Designing a minibinder against an SCP domain-containing protein

The binder covers a surface of an SCP domain-containing protein from Strongyloidea that centres on a helix rich in tyrosine and tryptophan. Nonpolar patches and charged side chains flank this helix.

Target sequence: MLKMVYDCTIEANALKHANICVYEHSKNEAQPAFGENLYRTTFSGLNKAIAAYQASYLWWRELRDYGVGPSNNFTLALVHRPEKDIAHYAQMAWDTSYKLGCAVVACPNFTYGVCQYGPSGNWIDNLIYTIGNPCSGCPKSYTCNVTEGLCEKK

The starting design has 70 residues, with an opening loop and three helices: MDREIDDDDLDEEEKEFFRRLAELDEEEALPAFFEYMLENEEDPGDDPRAAAKKIMQILASFFERRKKKQ

Predicted complex (target, then binder):
């Protein structure tokens, strides 16, 4: 699993966009462009940490809800499935995206969550990440709990 | 093809989970959230555990930074 690095420049760009309080993707003014995931709640006073958790959960849950197929390949066919958007999950899990910056702001009528990723993911006909068996990334001296798919120390 | 993601996408059990999560300290909340995400997985054919750990690293970095600013 690729270690994530929190990036202050990306965070500032995410915050700038979030502060506009308009639920739409940014105009991609950064060079190079960042990947971007958006979340909105109907409660403008929601705890910001909880909003971040909810955003991450719902973006991730696209895998459970819709799936990405056995190849883990981000194909045009996958992207064009009606009402089965998995682009948020794919960006979160994207193997080469290692920089992250996020902002959560209280907008007048909703709480707005914006995360941006560098380098951007979601390239057509690229793998989201390299698939292995459950626990394929287990360190030495760990074993797979096949029921949960977690690595456990021996 | 970005659809709107909002809290109406959460079912009642999920809303209750996040309400309880809001009552926990950060040190307890992040592990509880990670375990909750893993319990909702059903597909052993993918490697969602590796991706879930990446999500954990992202969340931990985000909250660690906020602690330092406060």
């Amino acid at each position: 699993m690729l270690k994530m690095v929190y990036d202050c420049t990306i965070e500032a760009n995410a915050l700038k966009h979030a502060n506009i309080c308009v639920y739409e993707h940014s105009k991609n003014e950064a060079q190079p462009a960042f990947g971007e995931n958006l979340y909105r709640t109907t409660f403008s006073g929601l705890n910001k940490a909880i909003a971040a958790y909810q955003a991450s959960y719902l973006w991730w849950r696209e895998l459970r809800d819709y799936g990405v197929g056995p190849s883990n390949n981000f194909t045009l066919a996958l992207v064009h499935r009606p009402e089965k958007d998995i682009a948020h999950y794919a960006q979160m899990a994207w193997d080469t995206s290692y920089k992250l910056g996020c902002a959560v702001v209280a907008c007048p009528n909703f709480t707005y969550g914006v995360c941006q990723y560098g380098p951007s993911g979601n390239w057509i006909d690229n793998l989201i990440y390299t698939i292995g068996n459950p626990c394929s990334g287990c360190p030495k001296s760990y074993t797979c709990n096949v029921t949960e798919g977690l690595c456990e120390k021996k | 093809m970005d659809r709107e993601i909002d809290d109406d996408d959460l079912d009642e059990e999920e809303k209750e989970f996040f309400r309880r999560l809001a009552e926990l300290d950060e040190e307890e909340a992040l592990p509880a959230f990670f375990e909750y995400m893993l319990e909702n997985e059903e597909d052993p054919g993918d490697d969602p555990r590796a991706a879930a750990k990446k999500i954990m690293q992202i969340l931990a970095s985000f909250f660690e930074r906020r602690k330092k600013k406060q």

Every structure and binding outcome here is computed, not measured. Substitutions are always in the binder, and target residues are identified as such. Each variant is made from the running best and compared with it.

Problem: Does E14->D + P48->T + A50->V hurt predicted binding?

Solution: No, it helps greatly, and this variant becomes the running best. In helix 3, T48 meets target W60, where proline has no lasting contact, and the larger V50 rests against target M1 and P134. In helix 1, D14 keeps target Y57 and R61 but loses the salt bridge to target R64. Added packing may explain the gain, though no substitution is isolated.

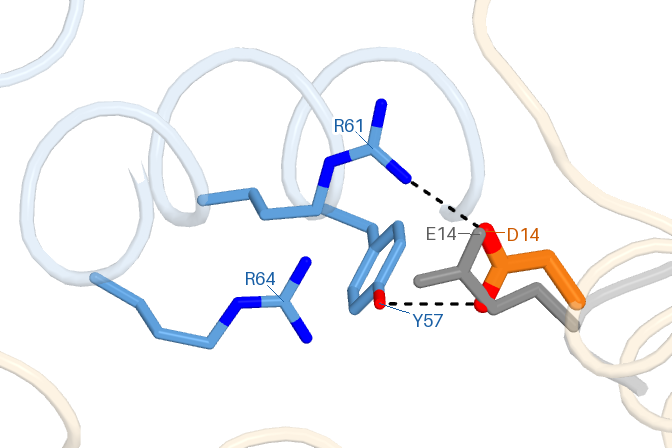
E14->D beside target Y57, R61 and R64, with the old side chain gray, the new orange and the target blue. In every panel, a dashed line is a polar contact in that particular model; the discussion ignores those that don't recur across predictions.

Problem: After R3->Y + M37->F, how well is the binder expected to bind?

Solution: Probably far less well. Uncharged Y3 in the opening loop loses the salt bridge to target E62 and a backbone hydrogen bond to target D85. In helix 2, F37 still touches target W60, but its backbone no longer bonds to it.

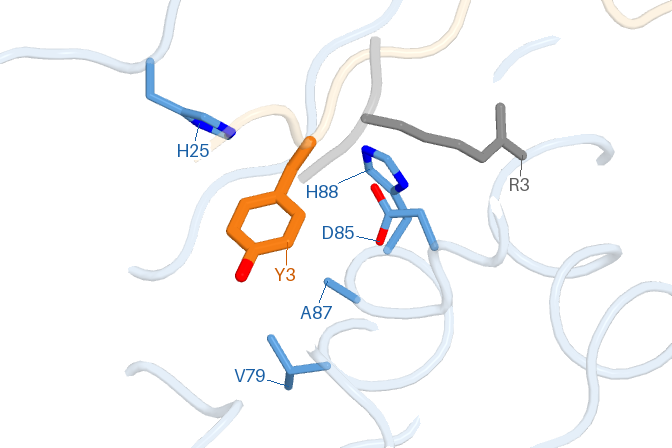
R3->Y near target H25, D85 and H88, with the old binder overlaid on the new pose.

Problem: Is the modelled interaction likely to be reinforced by D6->T + E41->V?

Solution: Yes, likely reinforced, and both substitutions carry forward. T6 keeps its contacts with target R40 and T42. Loop position 41 shifts from target R64 to target W60, whose ring plausibly suits nonpolar valine, while nearby binder N40 gains a hydrogen bond to target R64.

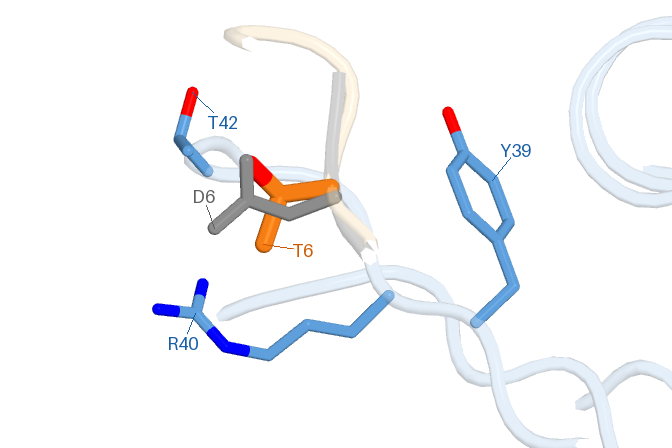
D6->T beside target Y39, R40 and T42.

Problem: If D9->K + M37->E were the only difference from the running best, would predicted binding remain the same?

Solution: No, it would decrease sharply. Loop residue K9 loses contact with target L58 and brings positive charge near target R61. E37 keeps methionine's contacts but sets a charge against target W60. Either mismatch could be responsible.

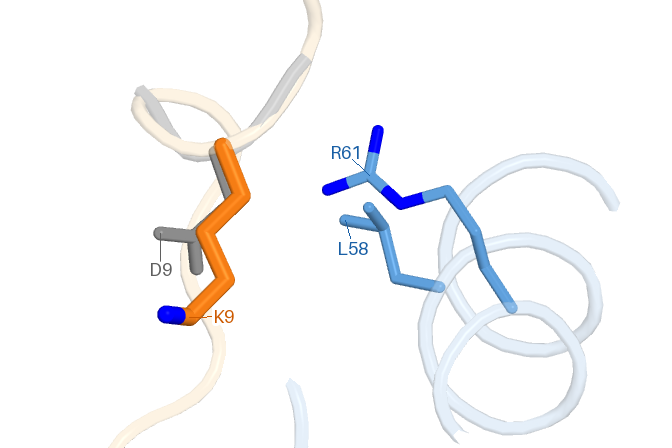
D9->K beside target L58 and R61.

Problem: Does T6->Q + I55->V + F63->V hurt computed binding?

Solution: Yes, badly. Q6 only grazes target R40 and T42. In helix 3, V55 retains target W60 and M92, while V63 keeps target Y53 but loses target A49 and A52. The smaller side chains may leave gaps.

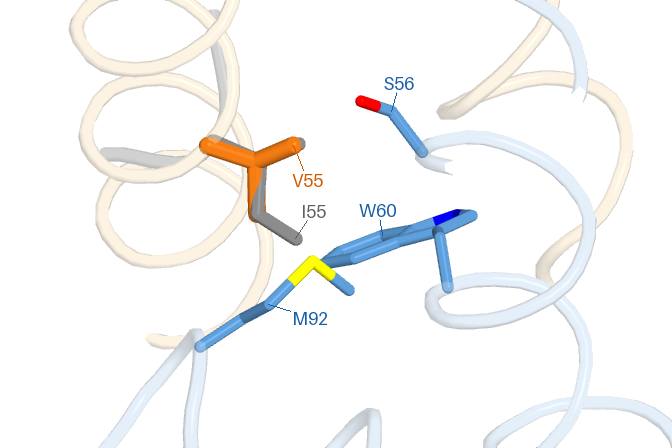
I55->V beside target S56, W60 and M92.

Problem: After Q57->G + I58->P, how well is the binder predicted to bind?

Solution: Probably better, and this becomes the running best. G57 gives up target K3 and M4, while P58 keeps target M4 and L100 but loses target M92. Glycine and proline usually destabilize helices, so the local changes do not explain the gain. New contacts elsewhere may contribute, including binder K54's hydrogen bond to the backbone of target D95.

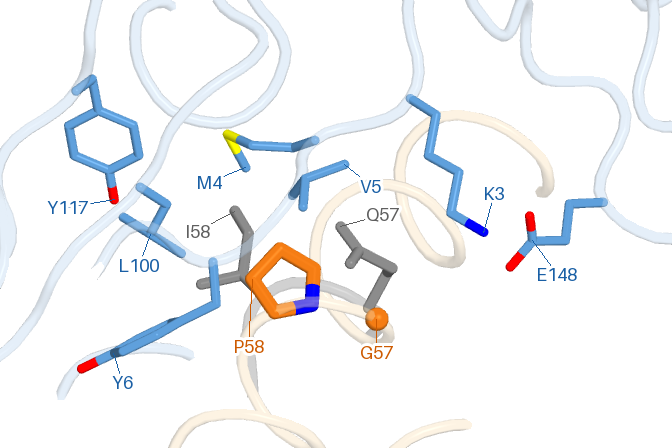
Q57->G + I58->P near target K3, M4 and L100.

Problem: Is the predicted interaction likely to be reinforced by D2->S + A29->Q?

Solution: No, likely left as is, and the running best stands. Loop position 2 hardly engages the target in either form, and Q29 in helix 2 lies against target Y53 as alanine does.

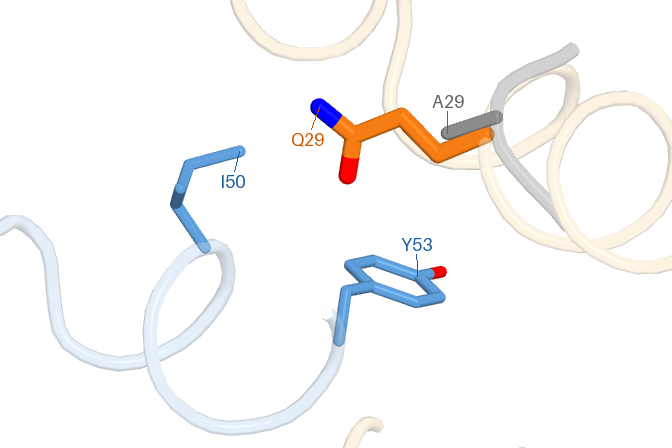
A29->Q beside target I50 and Y53.

Problem: If only I5->P + N40->S + S61->D changed, would modelled binding remain the same?

Solution: No, it would decrease. Loop residue P5 still nestles against target L58, W59 and H88, but proline has no amide hydrogen, and the backbone pairing with target R40 disappears. In helix 2, S40 trades hydrogen bonds with target Y57 and R64 for bonding to target W60. D61 in helix 3 stays on target Y6.

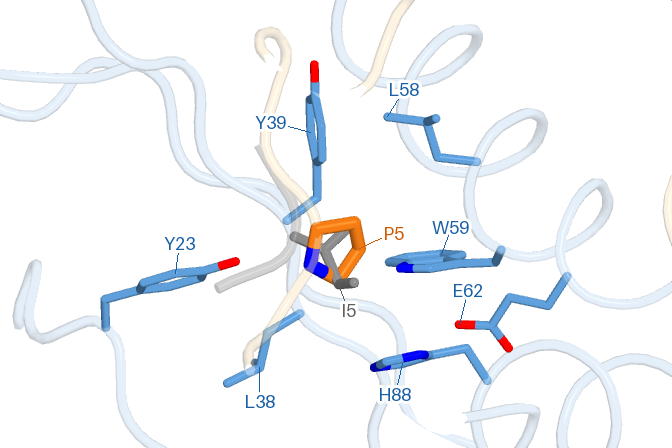
I5->P among target Y39, L58, W59 and H88.

Problem: Does K54->Y + R65->Y hurt predicted binding?

Solution: Yes, severely. In helix 3, K54 hydrogen-bonds to the backbone of target L2, W94, D95 and S97, whereas Y54 merely contacts target M92. Y65 loses the salt bridge to target E11 and contact with target Y6 and C8. Both sites appear to suit flexible, positive side chains.

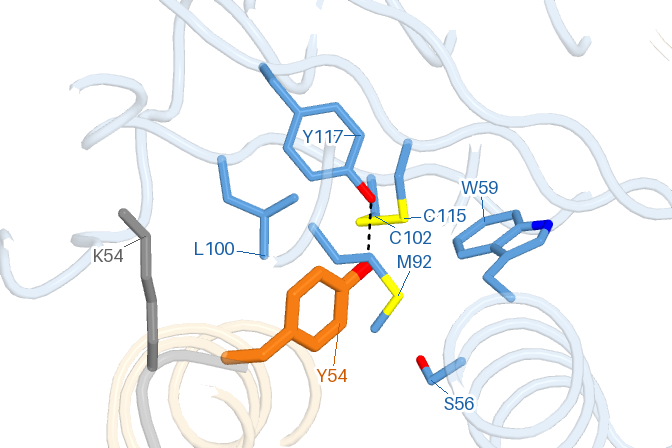
K54->Y near target W59, M92 and L100.

Problem: After I5->P + F33->L, how well is the binder expected to bind?

Solution: Probably less well. P5 again forfeits backbone pairing with target R40. In helix 2, L33 touches target Y53 alone, where phenylalanine's broader ring also covers target S56 and Y57.

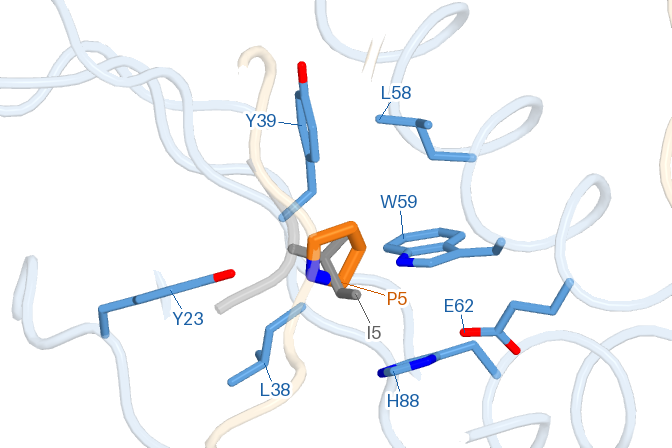
I5->P near target Y23, L58, W59 and H88.

Problem: Is the computed interaction likely to be reinforced by I5->P + K53->R?

Solution: No, likely undermined. R53 in helix 3 simply moves a hydrogen bond from the backbone of target T147 to that of target E148. As in the other P5 variants, target R40 loses both its backbone pairing and its salt bridge with binder E4. This implicates proline, although it is not tested alone.

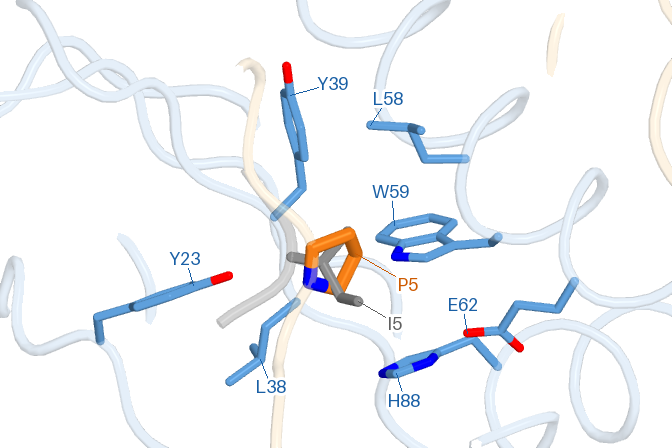
I5->P beside target L38, Y39, L58 and W59.

Problem: If T48->S + K53->R + R65->Y were the only difference, would predicted binding remain the same?

Solution: No, it would fall steeply. Lacking threonine's methyl group, S48 only brushes target W60. R53 loses the hydrogen bond to target T147, and Y65 scarcely reaches target E11. Another large loss involving Y65 suggests that arginine matters there.

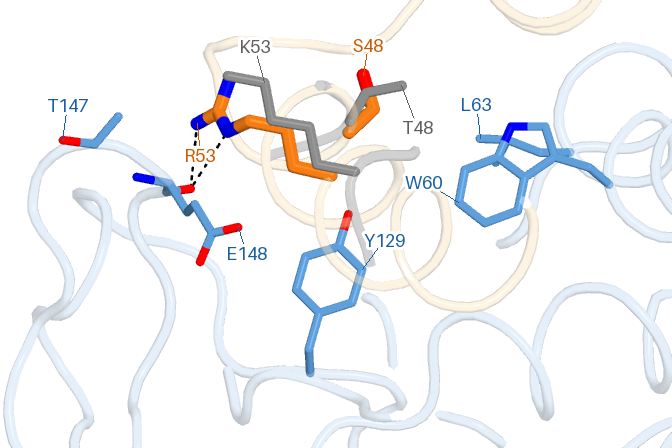
T48->S + K53->R near target W60, Y129, T147 and E148.

Problem: Does E4->F + F18->M + F62->V hurt modelled binding?

Solution: Yes, greatly. Loop residue F4 cannot form the salt bridge to target R40. In helix 3, V62 loses target Y6, C102 and V104 and only skims target A52, probably being too short. M18 in helix 1 keeps target Y53, Q54 and Y57.

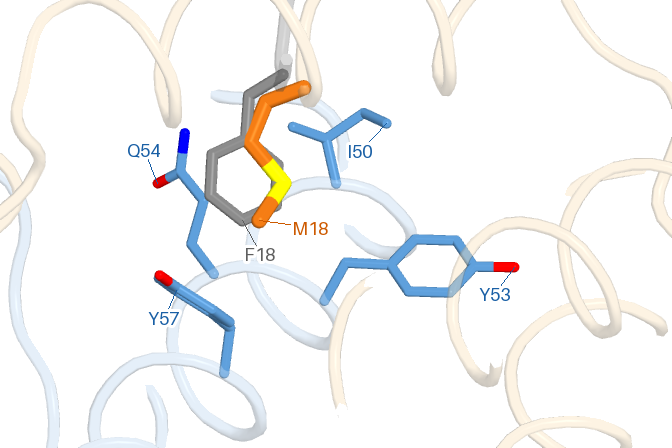
F18->M beside target I50, Y53, Q54 and Y57.

Problem: After D7->N + F62->L, how well is the binder predicted to bind?

Solution: Probably less well. Loop residue N7 keeps its hydrogen bonds to target T42 and gains backbone pairing with target R40, but loses packing against target T42 and F43. L62 retains only target Y6, and binder R65 loses its salt bridge to target E11. The missing ring is a plausible cause.

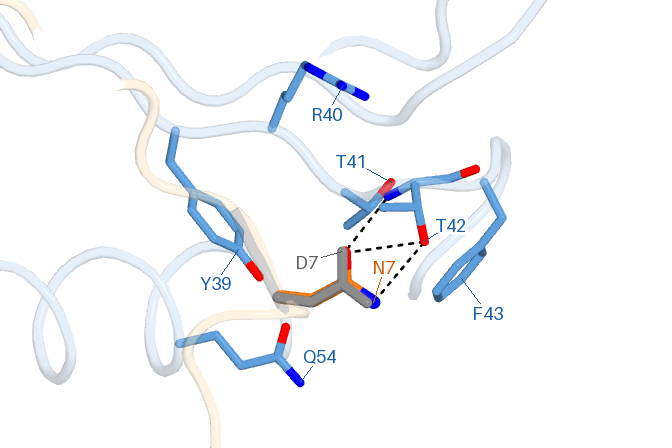
D7->N beside target R40, T41, T42 and F43.

Problem: Is the modelled interaction likely to be reinforced by D8->S + F62->Y?

Solution: No, likely left as is, so neither is kept. Loop position 8 remains peripheral. Y62 preserves contact with target Y6, A52 and C102, which supports the inference that this patch prefers an aromatic ring to valine or leucine.

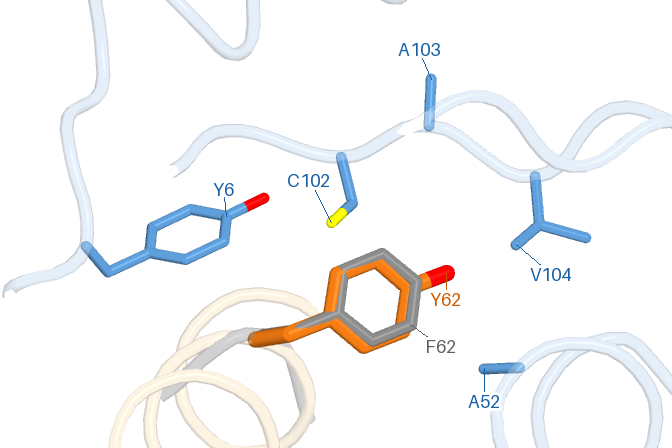
F62->Y beside target Y6, A52, C102 and V104.

Problem: If only D9->E + D46->E changed, would computed binding remain the same?

Solution: Yes, roughly, and the running best stands. Both substitutions conserve charge and contacts: E9 stays with target L58 and R61, and E46 in helix 3 with target P134.

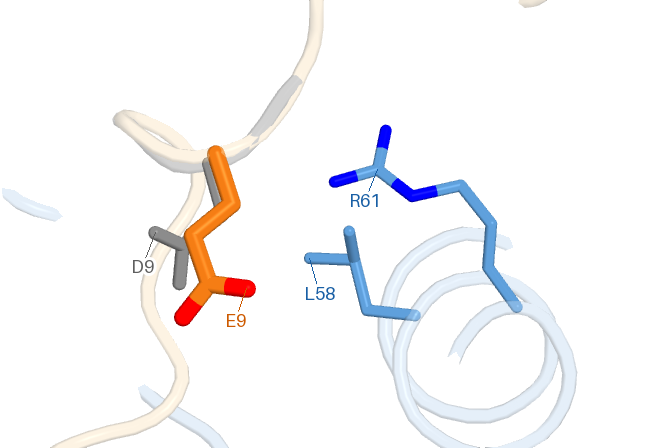
D9->E beside target L58 and R61.

The best design overall carries D6->T + E14->D + E41->V + P48->T + A50->V + Q57->G + I58->P. It is predicted to bind far better than the start, with a confidently modelled interface.

Final sequence: MDREITDDDLDEEDKEFFRRLAELDEEEALPAFFEYMLENVEDPGDDTRVAAKKIMGPLASFFERRKKKQ

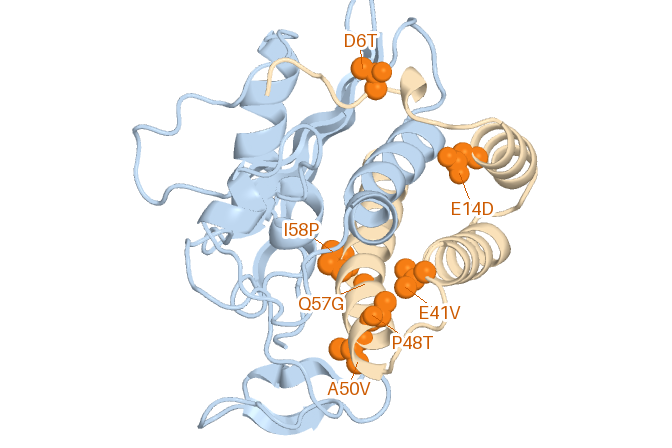
The final complex, with the target pale blue, the binder pale orange and the side chains that differ from the start as orange spheres.

The predictions favor nonpolar cover for the target's central helix: binder F18, F33 and F63 around target Y53, and binder M37, V41, T48 and I55 around target W60. They also favor an aromatic ring at binder position 62, lysine at 54 to bond with the target backbone, and arginine at 65 facing target E11. In the opening loop, they favor an acid at 4 and a hydrophobic residue at 5 whose backbone can pair with target R40.

Because the substitutions come in groups, individual preferences remain inferences. With that caution, the predictions favor avoiding proline at binder position 5, lysine at 9, glutamate or phenylalanine at 37, tyrosine at 54 or 65, and smaller aliphatic side chains at 33, 62 and 63.